Q: The target is a helix-turn-helix protein from Selenomonadales, with this sequence: MDITKRIIELRELKGYSTNKLAAIAGLSQGFVRQIELGEKQPTVDSMSKICAGLGISLSDFFSDEETEIPIDIKQLVTIAKTLTPGQREALQLFLERMKNDIQ

The binder is a nanobody, and it starts as: EVQLVESGGGLVQPGGSLTLSCAASGSIDSSYPRAWYRQAPGKKRELVAEISSLGGADYMDSVKGRFTISRDNAKNSVYLQMNSLRAEDTAVYYCAATRIGRRAEFIRHWGQGTLVTVSS

Computed backbone of the complex, before any changes:
């Protein structure tokens, strides 16, 4: 995850200038700018303030969308982990075939 | 179902004061930033003041020094103290709660609004 890029993206989504984000986060404008330029690393405290200013929880900010898997898919993954490598390969071929046949 | 309820609006003379309140319920909790917007007749709705979940606040230029936003997380409420009121502050005032989810989606709630009239 690129923390700097995500801060910029969410700030722009809210229509905030860097100065507006600094004000609502209770941080100096220079510090927020340096974080956005990659010149400084946010601390846990400053990251909490930035997230509060953006209106996103720390957990949601750091969540990787690709690692968030629906519960029914997680259950399928759990079953697949009990298979041998060969069985998993066969399962993958079956699923690809089923997907193509439905189309 | 309405999850934000404003109160405290009314008629006040120029130079007077009012305190607006907004109570939230349901899925709107202390993790939501809160804001006050206002809309005068024939004008666009504009952001007046905003407060983060940790209490950081910002204001539109014309109200700085006159208005104060605050929140009481135990009561799930946000307030707008309005001092030195002017005729141009006459508007319907709306409470809002907006946050961003993990997919960068807006989760936004509006109140019904409360009318503030500043007139001699």
């Amino acid at each position: 995850m690129d923390i700097t890029k995500r801060i910029i993206e969410l700030r722009e989504l809210k229509g905030y200038s860097t100065n507006k984000l600094a004000a609502i986060a209770g941080l100096s404008q220079g510090f927020v700018r340096q974080i956005e330029l990659g010149e400084k690393q946010p601390t846990v405290d400053s990251m909490s303030k930035i997230c509060a200013g953006l209106g996103i929880s720390l957990s949601d900010f750091f969540s990787d969308e690709e690692t968030e898997i629906p519960i029914d898919i997680k259950q399928l993954v759990t079953i697949a982990k009990t298979l041998t490598p060969g069985q998993r390969e066969a399962l993958q071929l079956f699923l690809e075939r089923m997907k193509n046949d439905i189309q | 179902e309405v999850q934000l309820v404003e109160s405290g609006g009314g008629l006040v003379q120029p130079g007077g004061s009012l305190t607006l309140s907004c109570a939230a319920s349901g899925s709107i909790d202390s993790s939501y930033p809160r804001a006050w917007y206002r809309q005068a007749p024939g004008k666009k709705r504009e952001l007046v003041a905003e407060i983060s979940s940790l209490g950081g606040a910002d204001y539109m230029d014309s109200v700085k020094g006159r208005f104060t936003i605050s929140r009481d997380n135990a009561k799930n409420s946000v307030y707008l103290q309005m001092n030195s009121l002017r005729a141009e502050d006459t508007a319907v005032y709306y409470c809002a709660a907006t946050r961003i989810g993990r997919r960068a989606e807006f989760i936004r709630h509006w109140g019904q609004g409360t009318l503030v009239t500043v007139s001699s």

Where do the two meet?

A: The site is mostly helical, and includes the target's Leu10, Leu13, Lys14, Lys20, Ile24, Lys49, Ala52 and Asp60, along with its loop residues Tyr16, Gly55 and Ile56. The nanobody reaches it mainly through CDR2 and CDR3. Residues are numbered sequentially along each chain, with no antibody scheme. Every structure and binding outcome here is computed, and nothing is measured.

Q: What does mutating the binder's isoleucine 100 to serine do?

A: It is expected to hurt. In the starting design, our baseline, this CDR3 residue rests against the target's Leu10, Lys14 and Ile56, and its backbone hydrogen-bonds to that of Gly55. The variant has no reliable pose, so its contacts are unknown, but a small polar serine probably cannot cover that greasy patch.

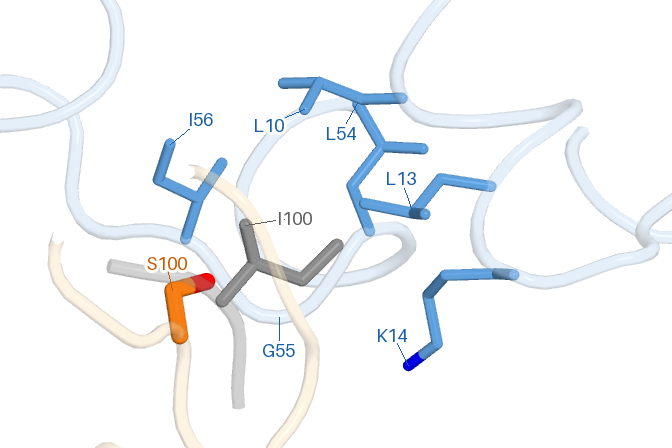
Isoleucine 100 to serine is overlaid on the baseline pose, with the old side chain gray, the new one orange, and target residues including Leu10, Lys14 and Ile56 blue. The close-ups each come from a single predicted structure, whose polar contacts are dashed; a bond that most other predictions lack is treated as absent in the text.

Q: And glycine 56 to leucine, in CDR2?

A: The predicted effect is strongly negative. Gly56 only grazes the target's Ile24, and with leucine the binder cannot be placed with confidence. In this baseline, the loop may have trouble accommodating leucine, though the contacts do not show why.

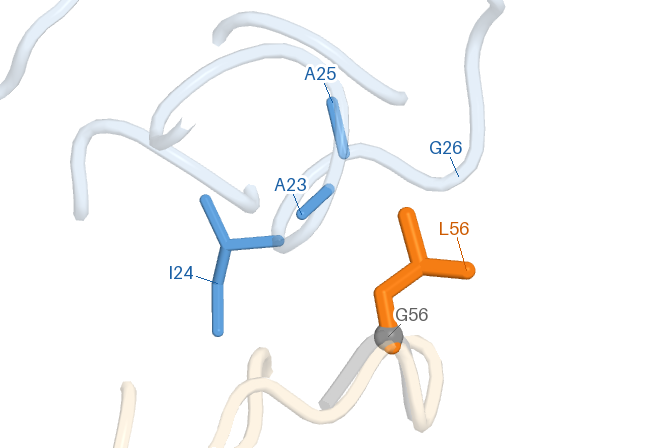
Glycine 56 to leucine is laid onto the baseline pose beside target residues Ala23, Ile24, Ala25 and Gly26.

Q: How does arginine 99 to glutamine fare?

A: It is computed to be unfavorable. Arg99 in CDR3 forms a salt bridge with the target's Asp60. The variant's placement is uncertain, but glutamine is neutral, so losing that charge pair is a plausible cause.

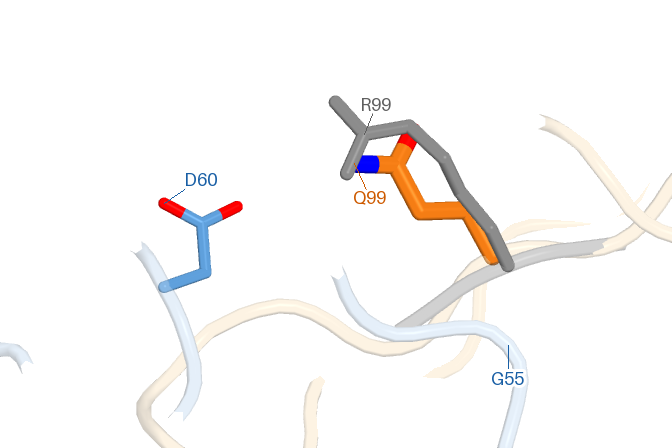
Arginine 99 to glutamine is superimposed on the baseline pose near the target's Gly55 and Asp60.

Q: What about arginine 102 to leucine, in the same loop?

A: That mutation is expected to hurt. The binder's Arg102 lies against the target's Asp60 and Ser63, pairs its charge with Asp60, and makes a backbone hydrogen bond to Arg6. No dependable pose emerges with leucine, which is shorter and uncharged and presumably suits this polar surface less well.

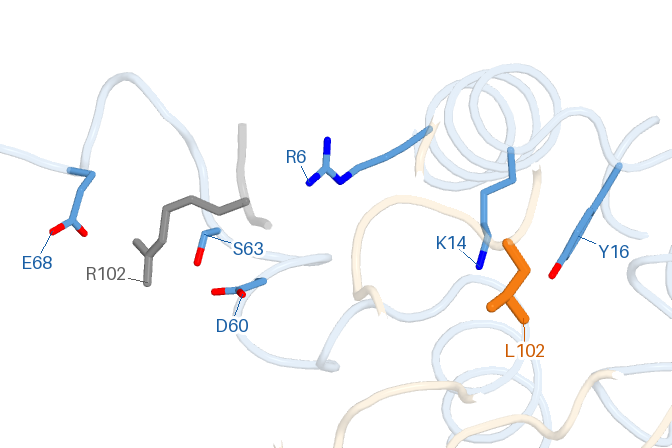
Arginine 102 to leucine is shown on the baseline pose with target residues including Arg6, Asp60 and Ser63.

Q: Suppose the mutation is glycine 56 to lysine?

A: It is computed to be highly unfavorable. The light touch of Gly56 on the target's Ile24 gives way to a complex too uncertain to interpret. A positive charge may be a poor neighbor for that nonpolar side chain, but charge is unlikely to be the whole story, since leucine also fares badly in this baseline.

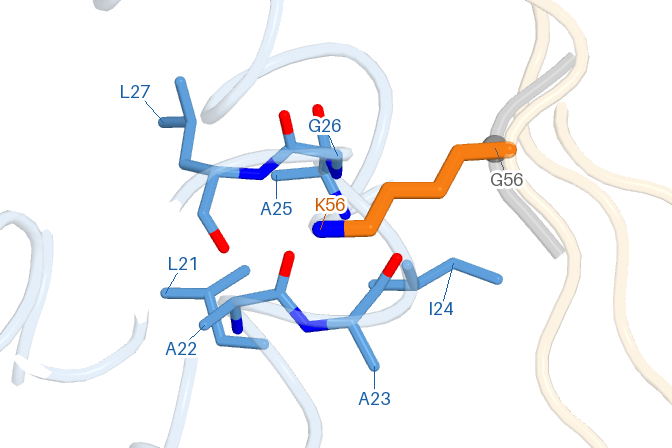
Glycine 56 to lysine is overlaid on the baseline pose along the target stretch from Leu21 to Leu27.

Q: What if serine 53 to glycine accompanies glycine 56 to lysine?

A: The predicted effect is again strongly negative. In the baseline, these CDR2 residues just brush the target, Ser53 at Ala52 and Gly56 at Ile24, and the variant has no trustworthy pose. Any flexibility from the new glycine does not appear to offset the lysine.

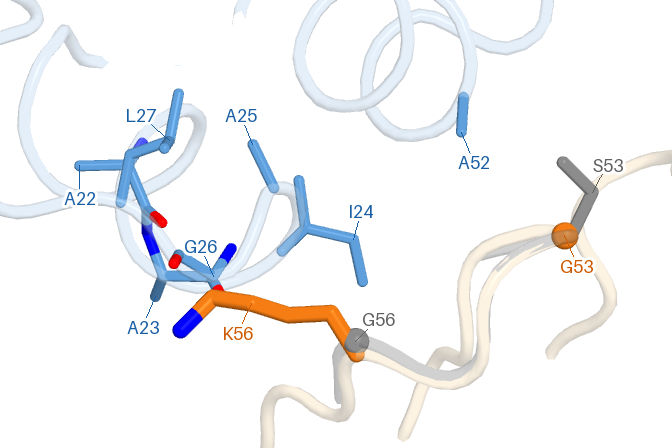
Serine 53 to glycine and glycine 56 to lysine are laid onto the baseline pose near the target's Ile24, Gly26 and Ala52.

Q: How about isoleucine 100 to asparagine?

A: This is expected to hurt a great deal. The variant cannot be positioned reliably, leaving nothing to compare with isoleucine's packing on the target's Leu10, Lys14 and Ile56. Together with the serine result, it suggests that this position needs a hydrophobic side chain. Burying an amide without hydrogen-bond partners is generally costly.

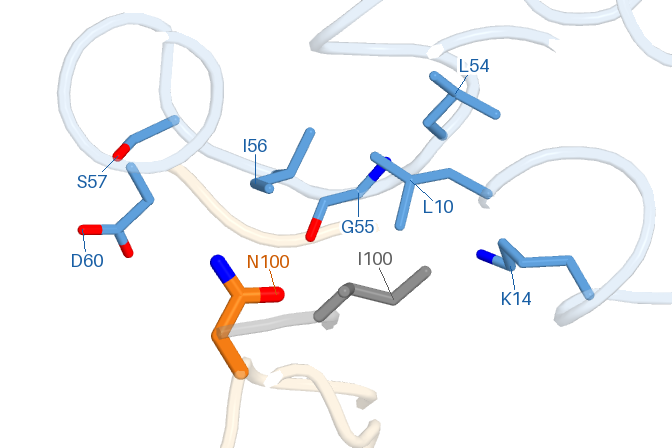
Isoleucine 100 to asparagine is superimposed on the baseline pose among target residues including Leu10, Lys14, Gly55 and Ile56.

Q: What happens with aspartate 58 to tyrosine plus phenylalanine 106 to serine?

A: The pair is computed to be favorable, and this variant becomes the baseline. In CDR2, Asp58 has a salt bridge with the target's Lys20. Tyr58 gives that up but still lies against Lys20, and also reaches Ala23 and Ile24. In CDR3, Phe106 touches the target's Leu13, whereas Ser106 has no lasting contact. The binder's Ser52 also gains a hydrogen bond to the backbone of target Ile24. The broader coverage by the tyrosine ring may explain the gain, but neither mutation is assessed alone.

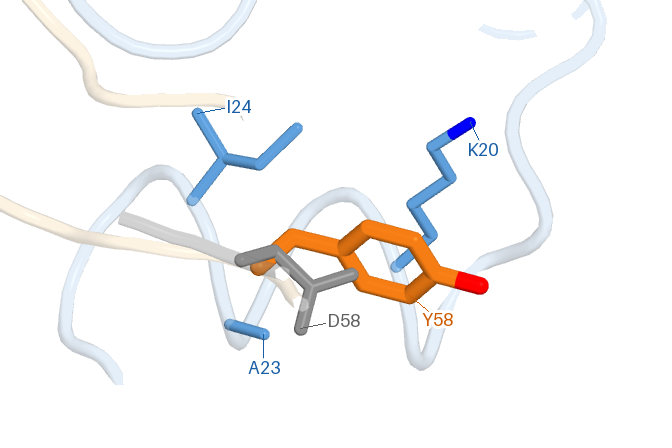
Aspartate 58 to tyrosine is shown with the target's Lys20, Ala23 and Ile24.

Q: On that baseline, what does glycine 56 to phenylalanine do?

A: It is expected to help, and it is carried forward. Gly56 only skims the target's Ala23, Ile24 and Gly26, while Phe56 settles against Ile24, Ala25, Gly26 and Lys49. That added packing seems to outweigh the loss of the hydrogen bond from the binder's Ser52. So the position can take a large side chain. The earlier leucine and lysine variants have Asp58 and Phe106, however, so the contrast could reflect the surrounding sequence as well as the flat ring.

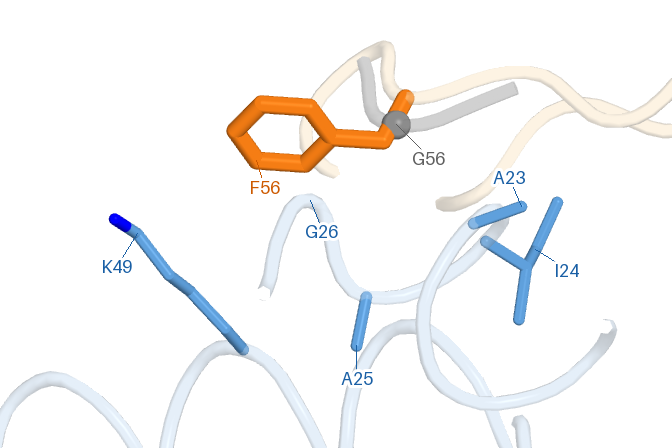
Glycine 56 to phenylalanine appears beside target residues including Ile24, Ala25, Gly26 and Lys49.

Q: And arginine 103 to glutamine?

A: The predicted effect is about neutral, so the baseline keeps Arg103. This CDR3 residue hardly reaches the target's Glu65, and glutamine makes no consistent contact, as might be expected at the edge of an interface. Elsewhere in the binder, Ser52 regains its hydrogen bond and Ile100 gains packing on target Leu10, while Arg102 loses its backbone bond to target Arg6.

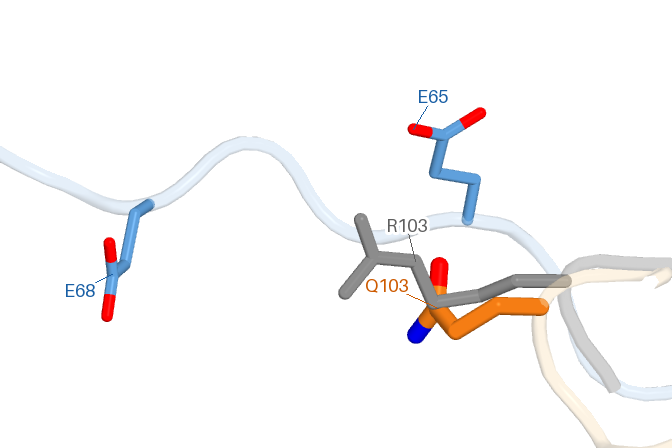
Arginine 103 to glutamine is drawn with the target's Glu65 and Glu68.

Q: What comes of arginine 99 to serine together with arginine 102 to histidine?

A: The combination is computed to be unfavorable and is not kept. In this baseline, Arg99 lightly touches the target's Gly55, Ser57 and Asp60, and serine retains only the touch on Gly55. His102 preserves arginine's backbone bond to target Arg6 and its packing on Asp60 and Ser63, but loses a hydrogen bond to the backbone of Asp64. The binder's Ser52 gains its bond to target Ile24, and Ile100 gains contact with target Leu13. Less reach and less positive charge beside an acidic stretch may be the cost, though the two mutations cannot be separated here.

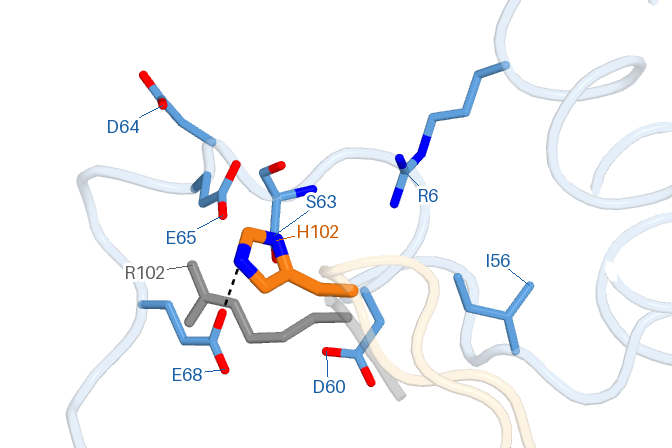
Arginine 102 to histidine is shown among target residues including Arg6, Asp60, Ser63 and Asp64.

Q: Back in CDR2, how does serine 53 to arginine compare?

A: It is expected to hurt, so Ser53 stays. Arginine makes fuller contact with the target's Ala52, which serine only grazes, but the binder's neighboring Ser52 stops packing against target Ile24. The longer side chain may gain its own contact by disturbing the fit of the loop.

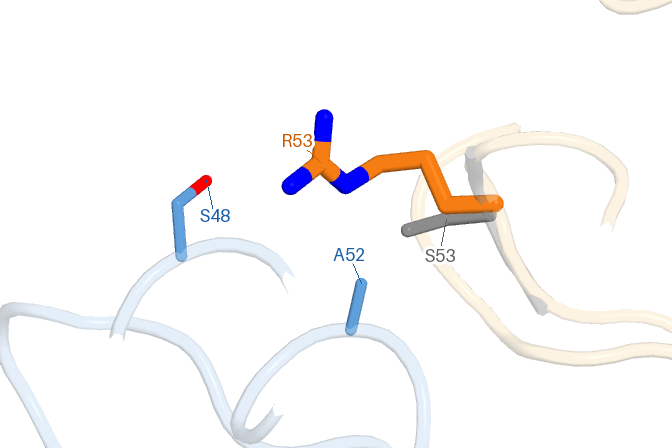
Serine 53 to arginine is pictured next to the target's Ser48 and Ala52.

Q: What is the prediction for serine 106 to leucine?

A: The predicted effect is positive, and Leu106 joins the baseline. Where serine has no stable partner, leucine rests on the target's Leu13, as phenylalanine does in the starting design. Covering that nonpolar side chain is a likely source of the benefit. Other binder residues gain too: Glu50 packs against target Tyr16, Arg99 against Gly55, and Ser52 hydrogen-bonds to the Ile24 backbone. Arg102 loses its packing on target Ser63.

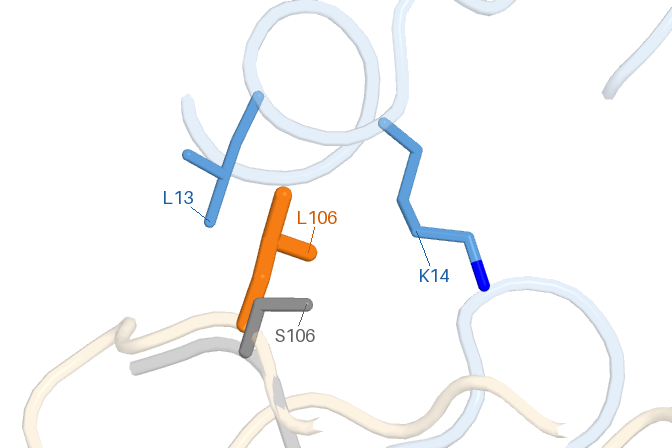
Serine 106 to leucine is displayed with the target's Leu13 and Lys14.

Q: How about isoleucine 51 to valine?

A: It is expected to make little difference, and Ile51 is retained. Either side chain at this CDR2 position makes only marginal contact with the target's Ile24, so trimming one carbon probably leaves the interface much as it is.

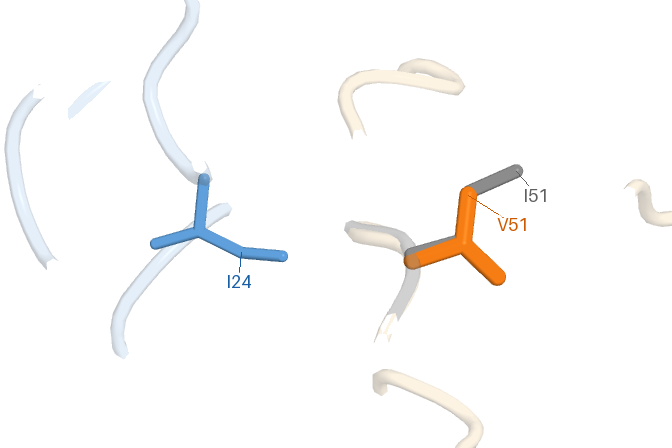
Isoleucine 51 to valine is shown near the target's Ile24.

Q: What does alanine 57 to aspartate do?

A: It is computed to be very unfavorable, so the baseline stands. Ala57, between the two aromatic residues of CDR2, just brushes the target's Ala23 and Ile24. With aspartate the binder adopts a different pose, in which this residue has no persistent target contact. A carboxylate may be hard to accommodate so close to a nonpolar surface.

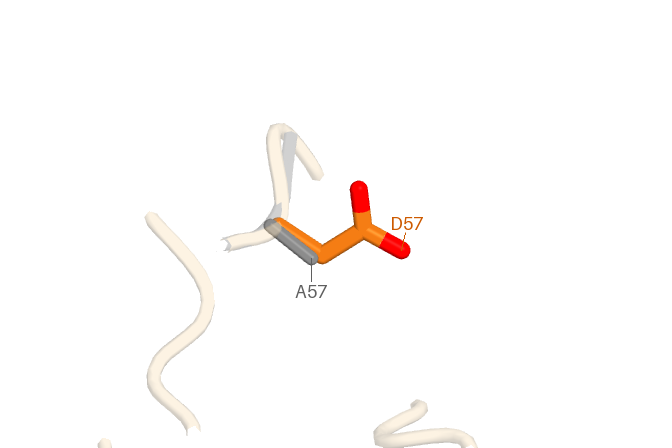
Alanine 57 to aspartate is shown with the baseline binder laid onto the variant's pose, with no target residue near enough to draw.

Q: And phenylalanine 56 to leucine?

A: The predicted effect is negative, and Phe56 stays. Leucine keeps the packing on the target's Ile24 and Ala25 but not on Gly26 and Lys49. The binder also loses the Ser52 hydrogen bond and the packing of Arg99 on target Gly55. Leucine does yield a pose here, unlike in the starting design, which suggests that context matters, but the ring appears to span this surface better.

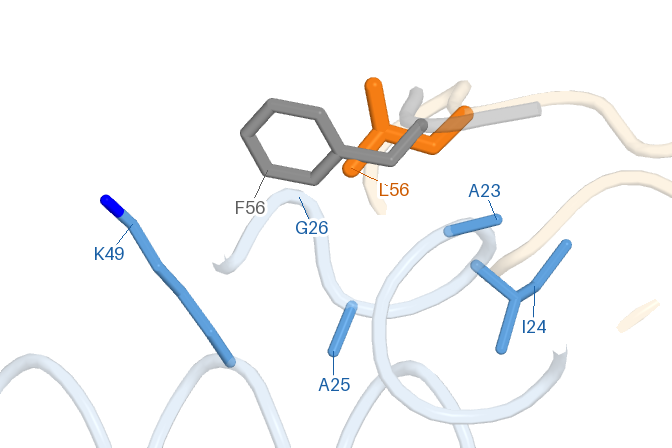
Phenylalanine 56 to leucine is drawn with target residues including Ile24, Ala25, Gly26 and Lys49.

Q: Which design ranks best overall?

A: It is the one that differs from the start by glycine 56 to phenylalanine, aspartate 58 to tyrosine and phenylalanine 106 to leucine. Together these are computed to be highly favorable, and the interface is predicted with confidence. Its sequence is: EVQLVESGGGLVQPGGSLTLSCAASGSIDSSYPRAWYRQAPGKKRELVAEISSLGFAYYMDSVKGRFTISRDNAKNSVYLQMNSLRAEDTAVYYCAATRIGRRAELIRHWGQGTLVTVSS

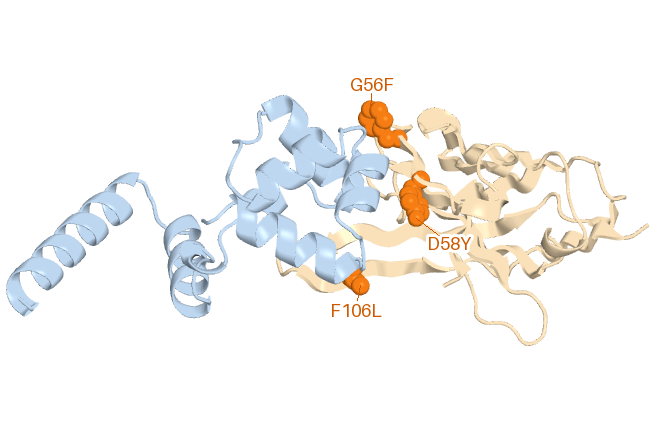
The whole final complex has the target in pale blue and the binder in pale orange, with side chains that differ from the start as orange spheres.

Q: What does this target want from a binder, then?

A: The predictions favor covering two largely nonpolar patches. In CDR2, that means an aromatic ring at 56 spanning the target's Ile24 to Gly26 and Lys49. The best design also has Tyr58 against target Lys20, though its separate contribution is unknown. In CDR3, it means hydrophobic side chains, with Ile100 among the target's Leu10, Leu13, Lys14, Leu54 and Ile56, and Leu106 on Leu13. Beside that patch, the predictions favor arginines at binder positions 99 and 102, near the target's Asp60.

Unmutated binder residues complete the modelled interface: Pro33 meets the target's Gly55, Glu50 bonds to its Tyr16 and Lys20, Ser52 bonds to its Ile24 backbone, and Leu54 rests on its Lys49 and Ala52. Binder positions 51 and 103 tolerate valine and glutamine, respectively. The predictions argue against small polar residues at 100, aspartate at 57, arginine at 53, leucine or lysine at 56 in the settings examined, and giving up the arginines at 99 and 102.